# Recognizing a strand surface of mixed polarity

A binder that covers a surface of mixed polarity must shelter its hydrocarbon groups without stranding the polar groups among them. That was the problem posed by a transcription factor from *Candidatus* Methanomassiliicoccus intestinalis, whose site lay on β-strands and adjoining loops. All structures and effects reported here came from computational prediction rather than measurement.

Target sequence: MIKYKVAQLCQQDALSIIPIEKIAVDMEKTTEHLIKNGFLTENQTVMVTASKDKVIVSIYKNGRILVSGTTSKEAAEKIGREIYEIQEQKDACTSK

Starting 63-residue minibinder: SAIEEILESFKRFLRFLKRNGVNPRDYFREFVEVIIEDFKDELSEGEIKELISELRKILDEAS

Modelled complex:
Amino acid sequence: MIKYKVAQLCQQDALSIIPIEKIAVDMEKTTEHLIKNGFLTENQTVMVTASKDKVIVSIYKNGRILVSGTTSKEAAEKIGREIYEIQEQKDACTSK
Amino acid sequence: SAIEEILESFKRFLRFLKRNGVNPRDYFREFVEVIIEDFKDELSEGEIKELISELRKILDEAS
């Protein structure tokens, strides 16, 4: 359900995933998800940083996601959608 | 404070980037843009200017 756009950073081999509407990222759940998927992950309060192989992911509290180490838009979008799905699951759980 | 939390997070972000062999200068602008967007309702223009100055100092010290 979360809509986003993708922007390529001019000076770097990196893609920025930008949510169309402002969202609040659950940093703890996002960290747990990334660890389960094999990322070396650190929750830094205002952002979550993760790395796996050559791929580096930075997730900001407002939902902006930076993916480095790949130029594949498809790969970056897959990571972004997985992270956004975490936020939607929390909303479903809290809607009881 | 928000500024102190942002500065600490930036120091940890730089450590993460260096650990992964990435030049932190390549990510400075993106970090600043996101943080300003995220905190624009909490920080005045003067506070944002101070924040950017402190972030640049930290970047320079880490380089």

The binder met the site with two helices. Each candidate was made from the best design so far, the baseline, and compared with it.

## 1. F13Y

F13Y, in the first helix, strengthened the modelled interaction. The binder's phenylalanine had rested against target Met47 and Thr49, with its backbone hydrogen-bonded to Gln44. Tyrosine lost that bond but kept both nonpolar contacts and added a hydrogen bond to target Ser58. Its hydroxyl apparently supplied a polar partner without sacrificing the ring. This candidate became the baseline.

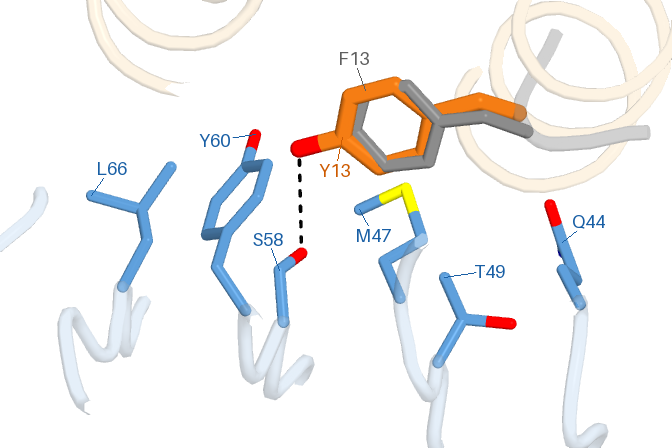
F13Y near target Met47, Thr49 and Ser58, with the old side chain gray, the new one orange and target residues blue. In every panel, a dashed line is a polar contact in that particular model; only those that persist from model to model count as bonds in the text.

## 2. D38Y

With D38Y, in the second helix, the design was a poorer predicted binder. In the baseline, binder Asp38 hydrogen-bonded to Asn62 in a target loop, whereas tyrosine lay against neighboring Lys61. The bulky ring seemed to offer too little in return for leaving Asn62, and aspartate stayed.

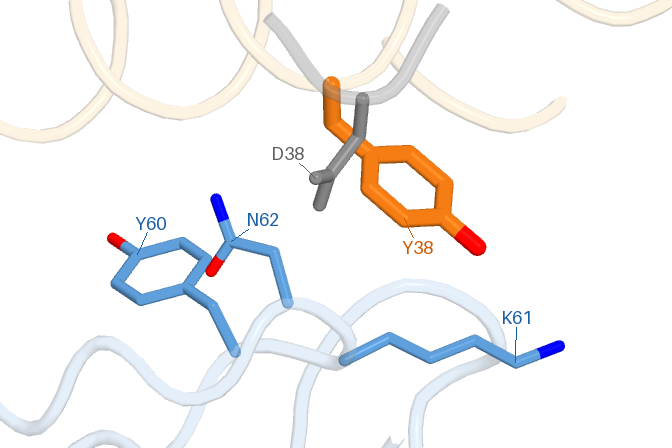
D38Y beside target Tyr60, Lys61 and Asn62.

## 3. V34R

V34R left predicted affinity about the same. Like the valine it replaced in the second helix, arginine contacted target Tyr60 and Arg64, but it also brought like charges close together. Its hydrocarbon stem may have stood in for valine well enough to offset any repulsion. The baseline kept valine.

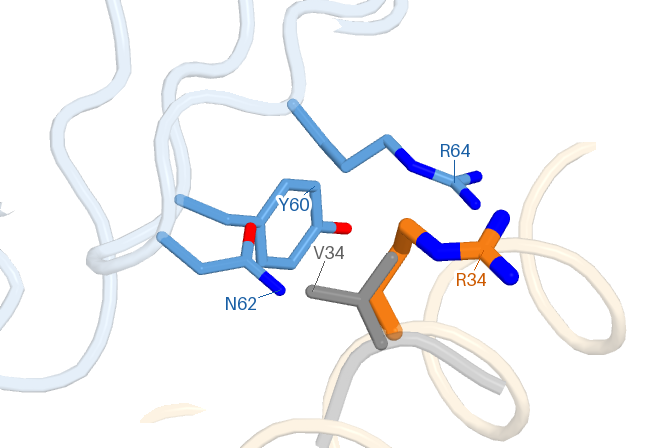
V34R with target Tyr60, Asn62 and Arg64.

## 4. N20Q

The N20Q candidate was predicted to bind more tightly. Binder Asn20, late in the first helix, touched target Ile56 but had lost its original hydrogen bond to Ser51 when F13Y was introduced. Glutamine restored that bond and contacted both residues, probably because an extra methylene gave its amide the necessary reach. The change was carried forward.

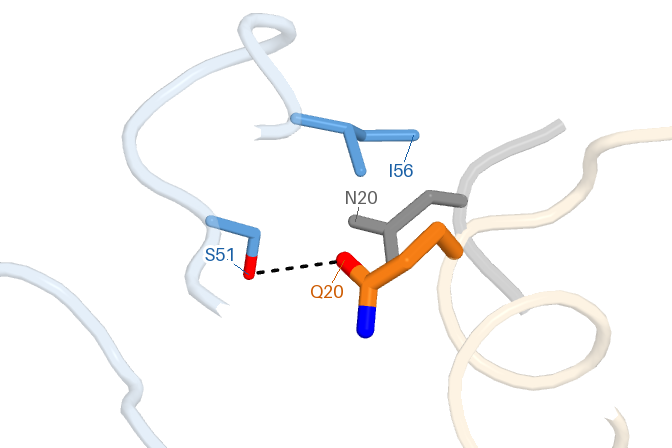
N20Q alongside target Ser51 and Ile56.

## 5. Y27L and D38E

Together, Y27L and D38E made the modelled interaction much weaker. In the second helix, binder Tyr27 had lain against target Leu66 and Ser68 and hydrogen-bonded to the latter; leucine only grazed Ser68. Glutamate at binder position 38 gave up aspartate's contact with target Asn62 for a marginal approach to that loop. Binder Tyr13 also lost its bond to target Ser58. The cost could not be divided between the changes, and neither was kept.

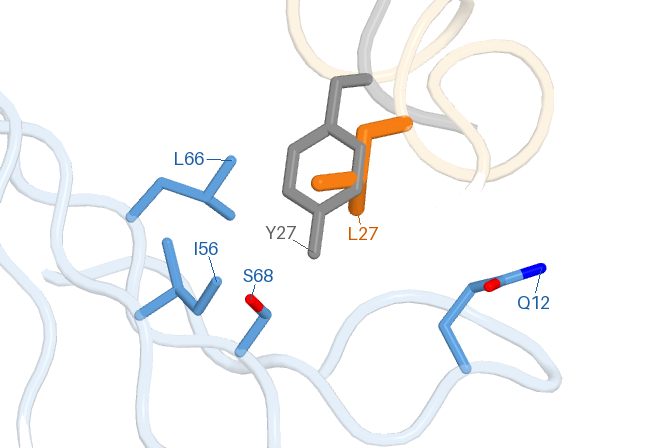
Y27L with target Leu66 and Ser68.

## 6. E30K

E30K was expected to reduce affinity sharply. Binder Glu30, in the second helix, had formed a salt bridge with target Arg64, a hydrogen bond with Ser16 and a contact with Leu66. Lysine kept none of these and merely brushed target Leu9. A positive charge was probably unwelcome beside Arg64, leaving the side chain without a useful place to settle. The baseline stood.

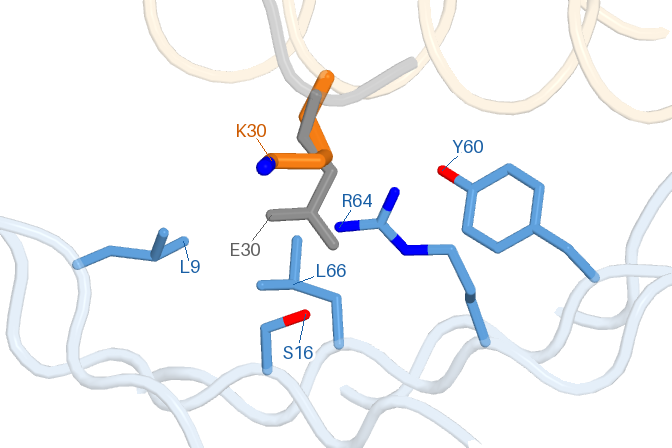
E30K among target Leu9, Ser16, Arg64 and Leu66.

## 7. Y27K

Y27K gave a far poorer predicted binder. Lysine preserved the tyrosine's hydrogen bond to target Ser68 but lost its close fit against Leu66 and Ser68. The hydrogen bond alone was evidently insufficient, which suggested that the broad aromatic face mattered. Tyrosine was retained.

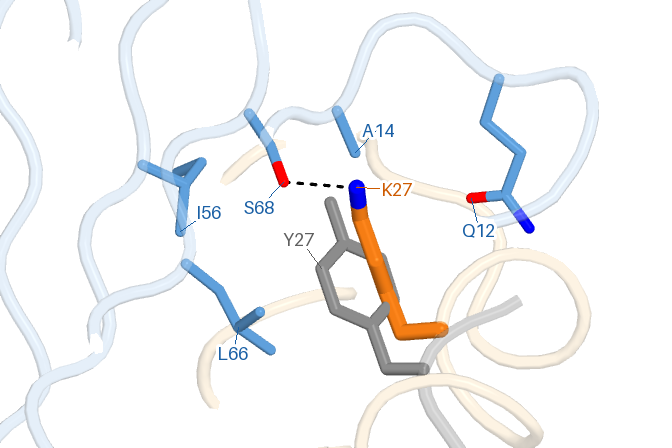
Y27K near target Leu66 and Ser68.

## 8. E30H

The modelled interaction grew stronger with E30H. Histidine surrendered glutamate's salt bridge to target Arg64 and hydrogen bond to Ser16, but kept the Leu66 contact and added Leu9 and Tyr60. A flat, largely uncharged ring plausibly covered these hydrophobic groups better than a carboxylate, while avoiding lysine's clash of charge. This candidate became the baseline.

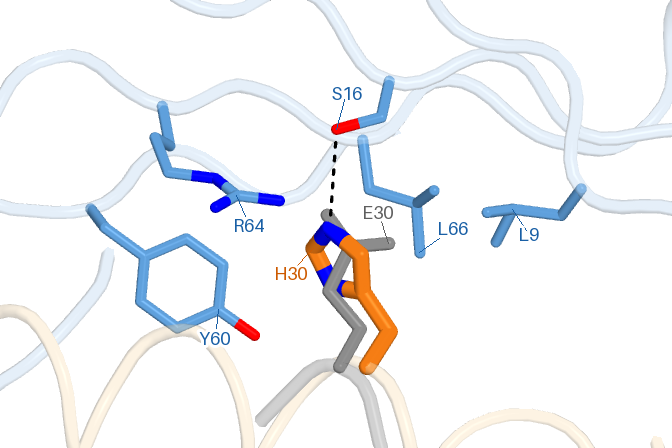
E30H with target Leu9, Tyr60, Arg64 and Leu66.

## 9. H30L and V34N

The candidate combining H30L and V34N was predicted to bind more weakly. Leucine kept histidine's contacts with target Leu9 and Leu66 but not Tyr60. Asparagine still touched Tyr60, and exchanged valine's nonpolar contact with Arg64 for a hydrogen bond. Elsewhere, binder Asp38 gained hydrogen bonds to target Asn62, while the salt bridge from binder Glu37 to target Arg64 and the bond from binder Tyr13 to target Ser58 disappeared. Neither change could be blamed alone, and both were discarded.

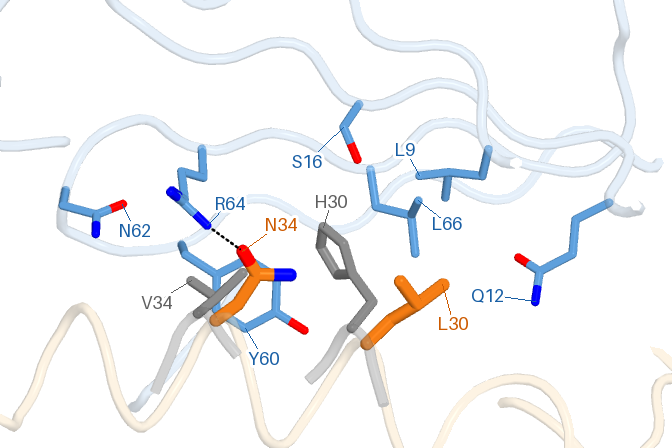
H30L and V34N with target Leu9, Tyr60, Arg64 and Leu66.

## 10. Y27H

Y27H weakened the modelled interaction. Histidine maintained tyrosine's contact with target Leu66 but no longer touched or hydrogen-bonded to Ser68. This was roughly the converse of lysine, and suggested that tyrosine suited the position by having both a ring and the length to reach the serine. The baseline was unchanged.

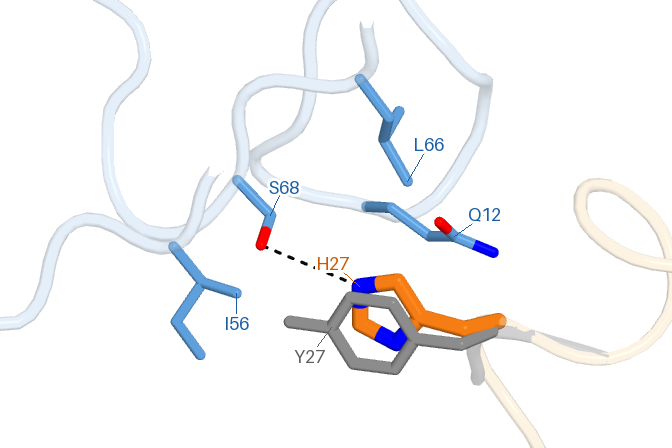
Y27H beside target Leu66 and Ser68.

## 11. Y13V

With Y13V, predicted binding became much weaker. Valine still contacted target Met47 and Thr49, and also touched Gln44, but could not form tyrosine's hydrogen bond to Ser58. Binder Tyr27 switched its own hydrogen bond from target Ser68 to Ser58. The small branched side chain probably left the ring's space underfilled, and it was not adopted.

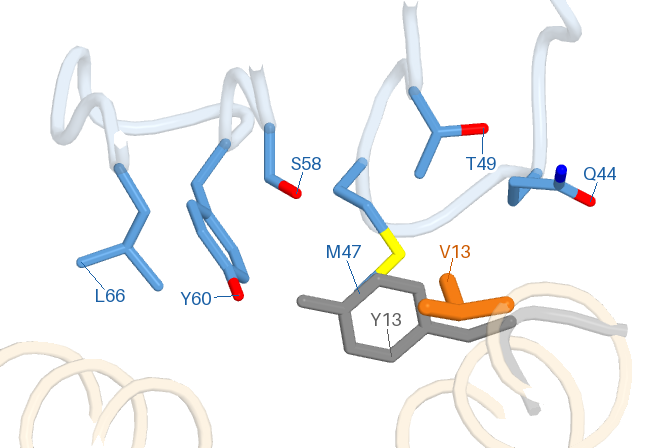
Y13V with target Gln44, Met47, Thr49 and Ser58.

## 12. Y13F

Reverting to phenylalanine, Y13F, was expected to reduce affinity. The ring stayed against target Met47 and Thr49, but the hydrogen bond to Ser58 was gone. Because only the hydroxyl had been removed, this comparison supported a real role for it, while the milder loss than with valine pointed to a separate contribution from the ring. Tyrosine stayed.

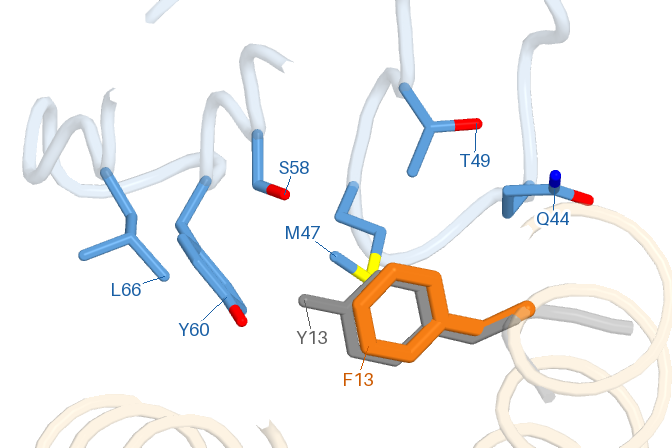
Y13F near target Met47, Thr49 and Ser58.

## 13. Y13M

The Y13M candidate was a much poorer predicted binder. Of tyrosine's partners on the target, methionine kept Met47 and lost both Thr49 and Ser58. Hydrophobicity alone seemed inadequate here, as a flexible chain did not reproduce the coverage of a rigid ring. The change was dropped.

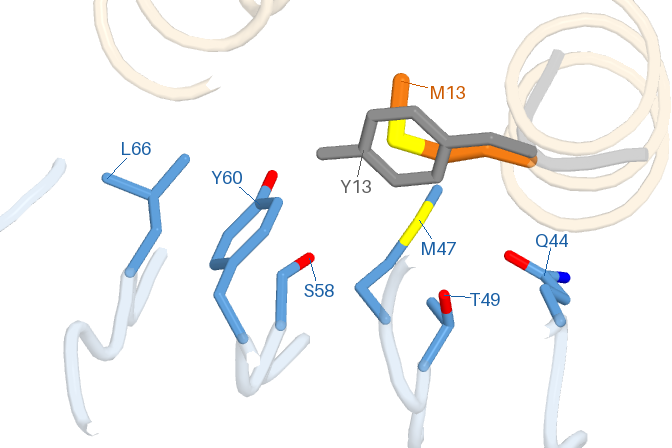
Y13M with target Met47, Thr49 and Ser58.

## 14. R12G and D38M

R12G and D38M together were expected to enhance affinity. Binder Arg12, in the first helix, had hydrogen-bonded to target Thr45 and the backbone of Gln44; glycine bonded to Gln44 through its own backbone. Where binder Asp38 had touched only target Asn62, methionine extended along Tyr60, Lys61 and Asn62. Its flexible chain may have followed this loop better than tyrosine's ring, without the charge of aspartate or glutamate. Neither change was tested alone, so the credit remained shared, and both entered the baseline.

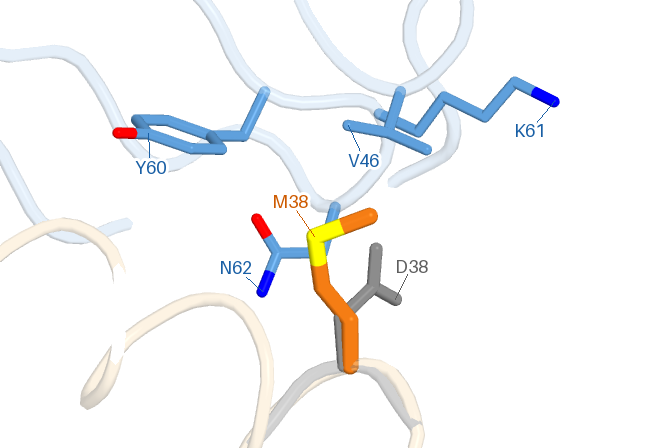
D38M beside target Tyr60, Lys61 and Asn62.

## 15. I6L

I6L, early in the first helix, led to weaker predicted binding. Leucine made fuller contact with target Val46, which isoleucine had scarcely reached. However, binder Glu5 lost contact with that valine, and binder Phe16 and Met38 lost target Ile56 and Lys61, respectively, although other contacts appeared. These mixed shifts did not clearly explain the result. Isoleucine was retained.

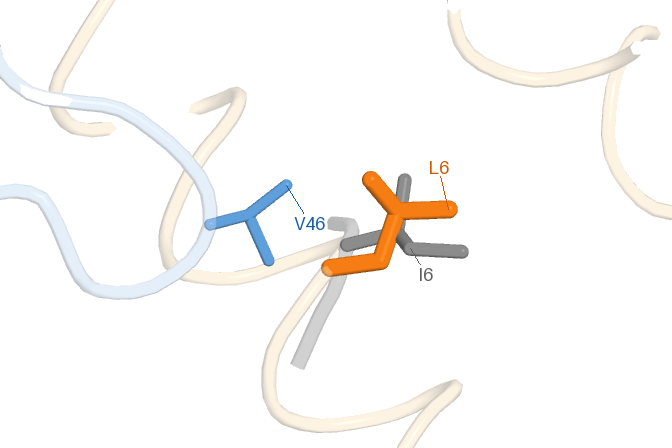
I6L next to target Val46.

## 16. D26N

Predicted affinity was essentially unchanged by D26N. Aspartate and asparagine at this position in the second helix both hydrogen-bonded to target Gln12 through the binder's backbone, which probably made the side-chain charge unimportant. The baseline kept aspartate.

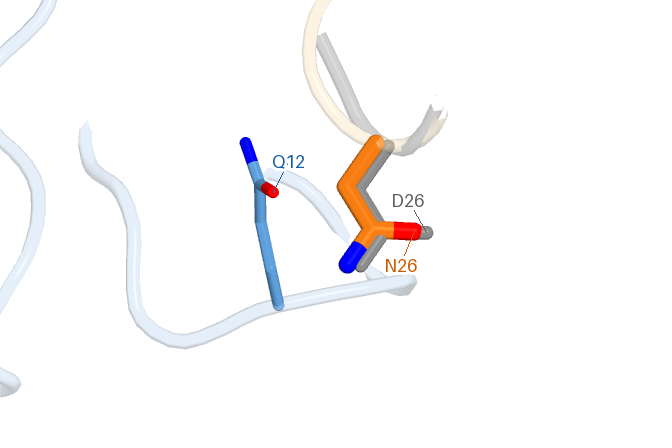
D26N next to target Gln12.

## The resulting design

The best design was candidate 14, carrying R12G, F13Y, N20Q, E30H and D38M. It was predicted to bind far more tightly than the starting design, with a confidently modelled interface.

Final sequence: SAIEEILESFKGYLRFLKRQGVNPRDYFRHFVEVIIEMFKDELSEGEIKELISELRKILDEAS

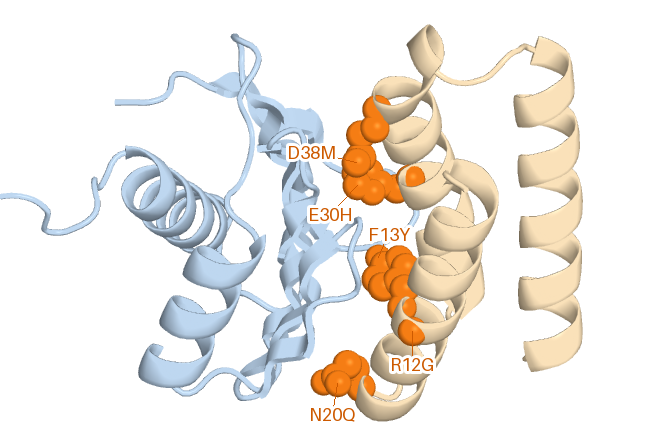
The final complex, with the target pale blue, the binder pale orange and side chains that differ from the start as orange spheres.

## What the target asked of a binder

The predictions favored aromatic side chains with polar edges at three binder positions. Tyr13 covered target Met47 and Thr49 while bonding to Ser58, and Tyr27 lay against target Leu66 while bonding to Ser68. His30 contacted target Leu9, Tyr60 and Leu66 and, in the final model, also hydrogen-bonded to Ser16 and Arg64. At binder position 20, the longer amide of glutamine was preferred for reaching target Ser51.

Binder Met38 along the target's Tyr60 to Asn62 loop was favored in combination with Gly12. Binder Phe16, Phe31 and Val34 supplied further nonpolar contact, and salt bridges joined binder Arg19 and Glu37 to target Glu42 and Arg64, respectively. Of these five, only Val34 was varied, and it tolerated arginine.

The predictions argued most strongly against losing the ring at binder position 13 or 27, or placing lysine at 30. They also disfavored phenylalanine at 13, histidine at 27, tyrosine at 38 and leucine at 6. Overall, they favored side chains that covered the target's hydrophobic groups while still reaching the serines among them.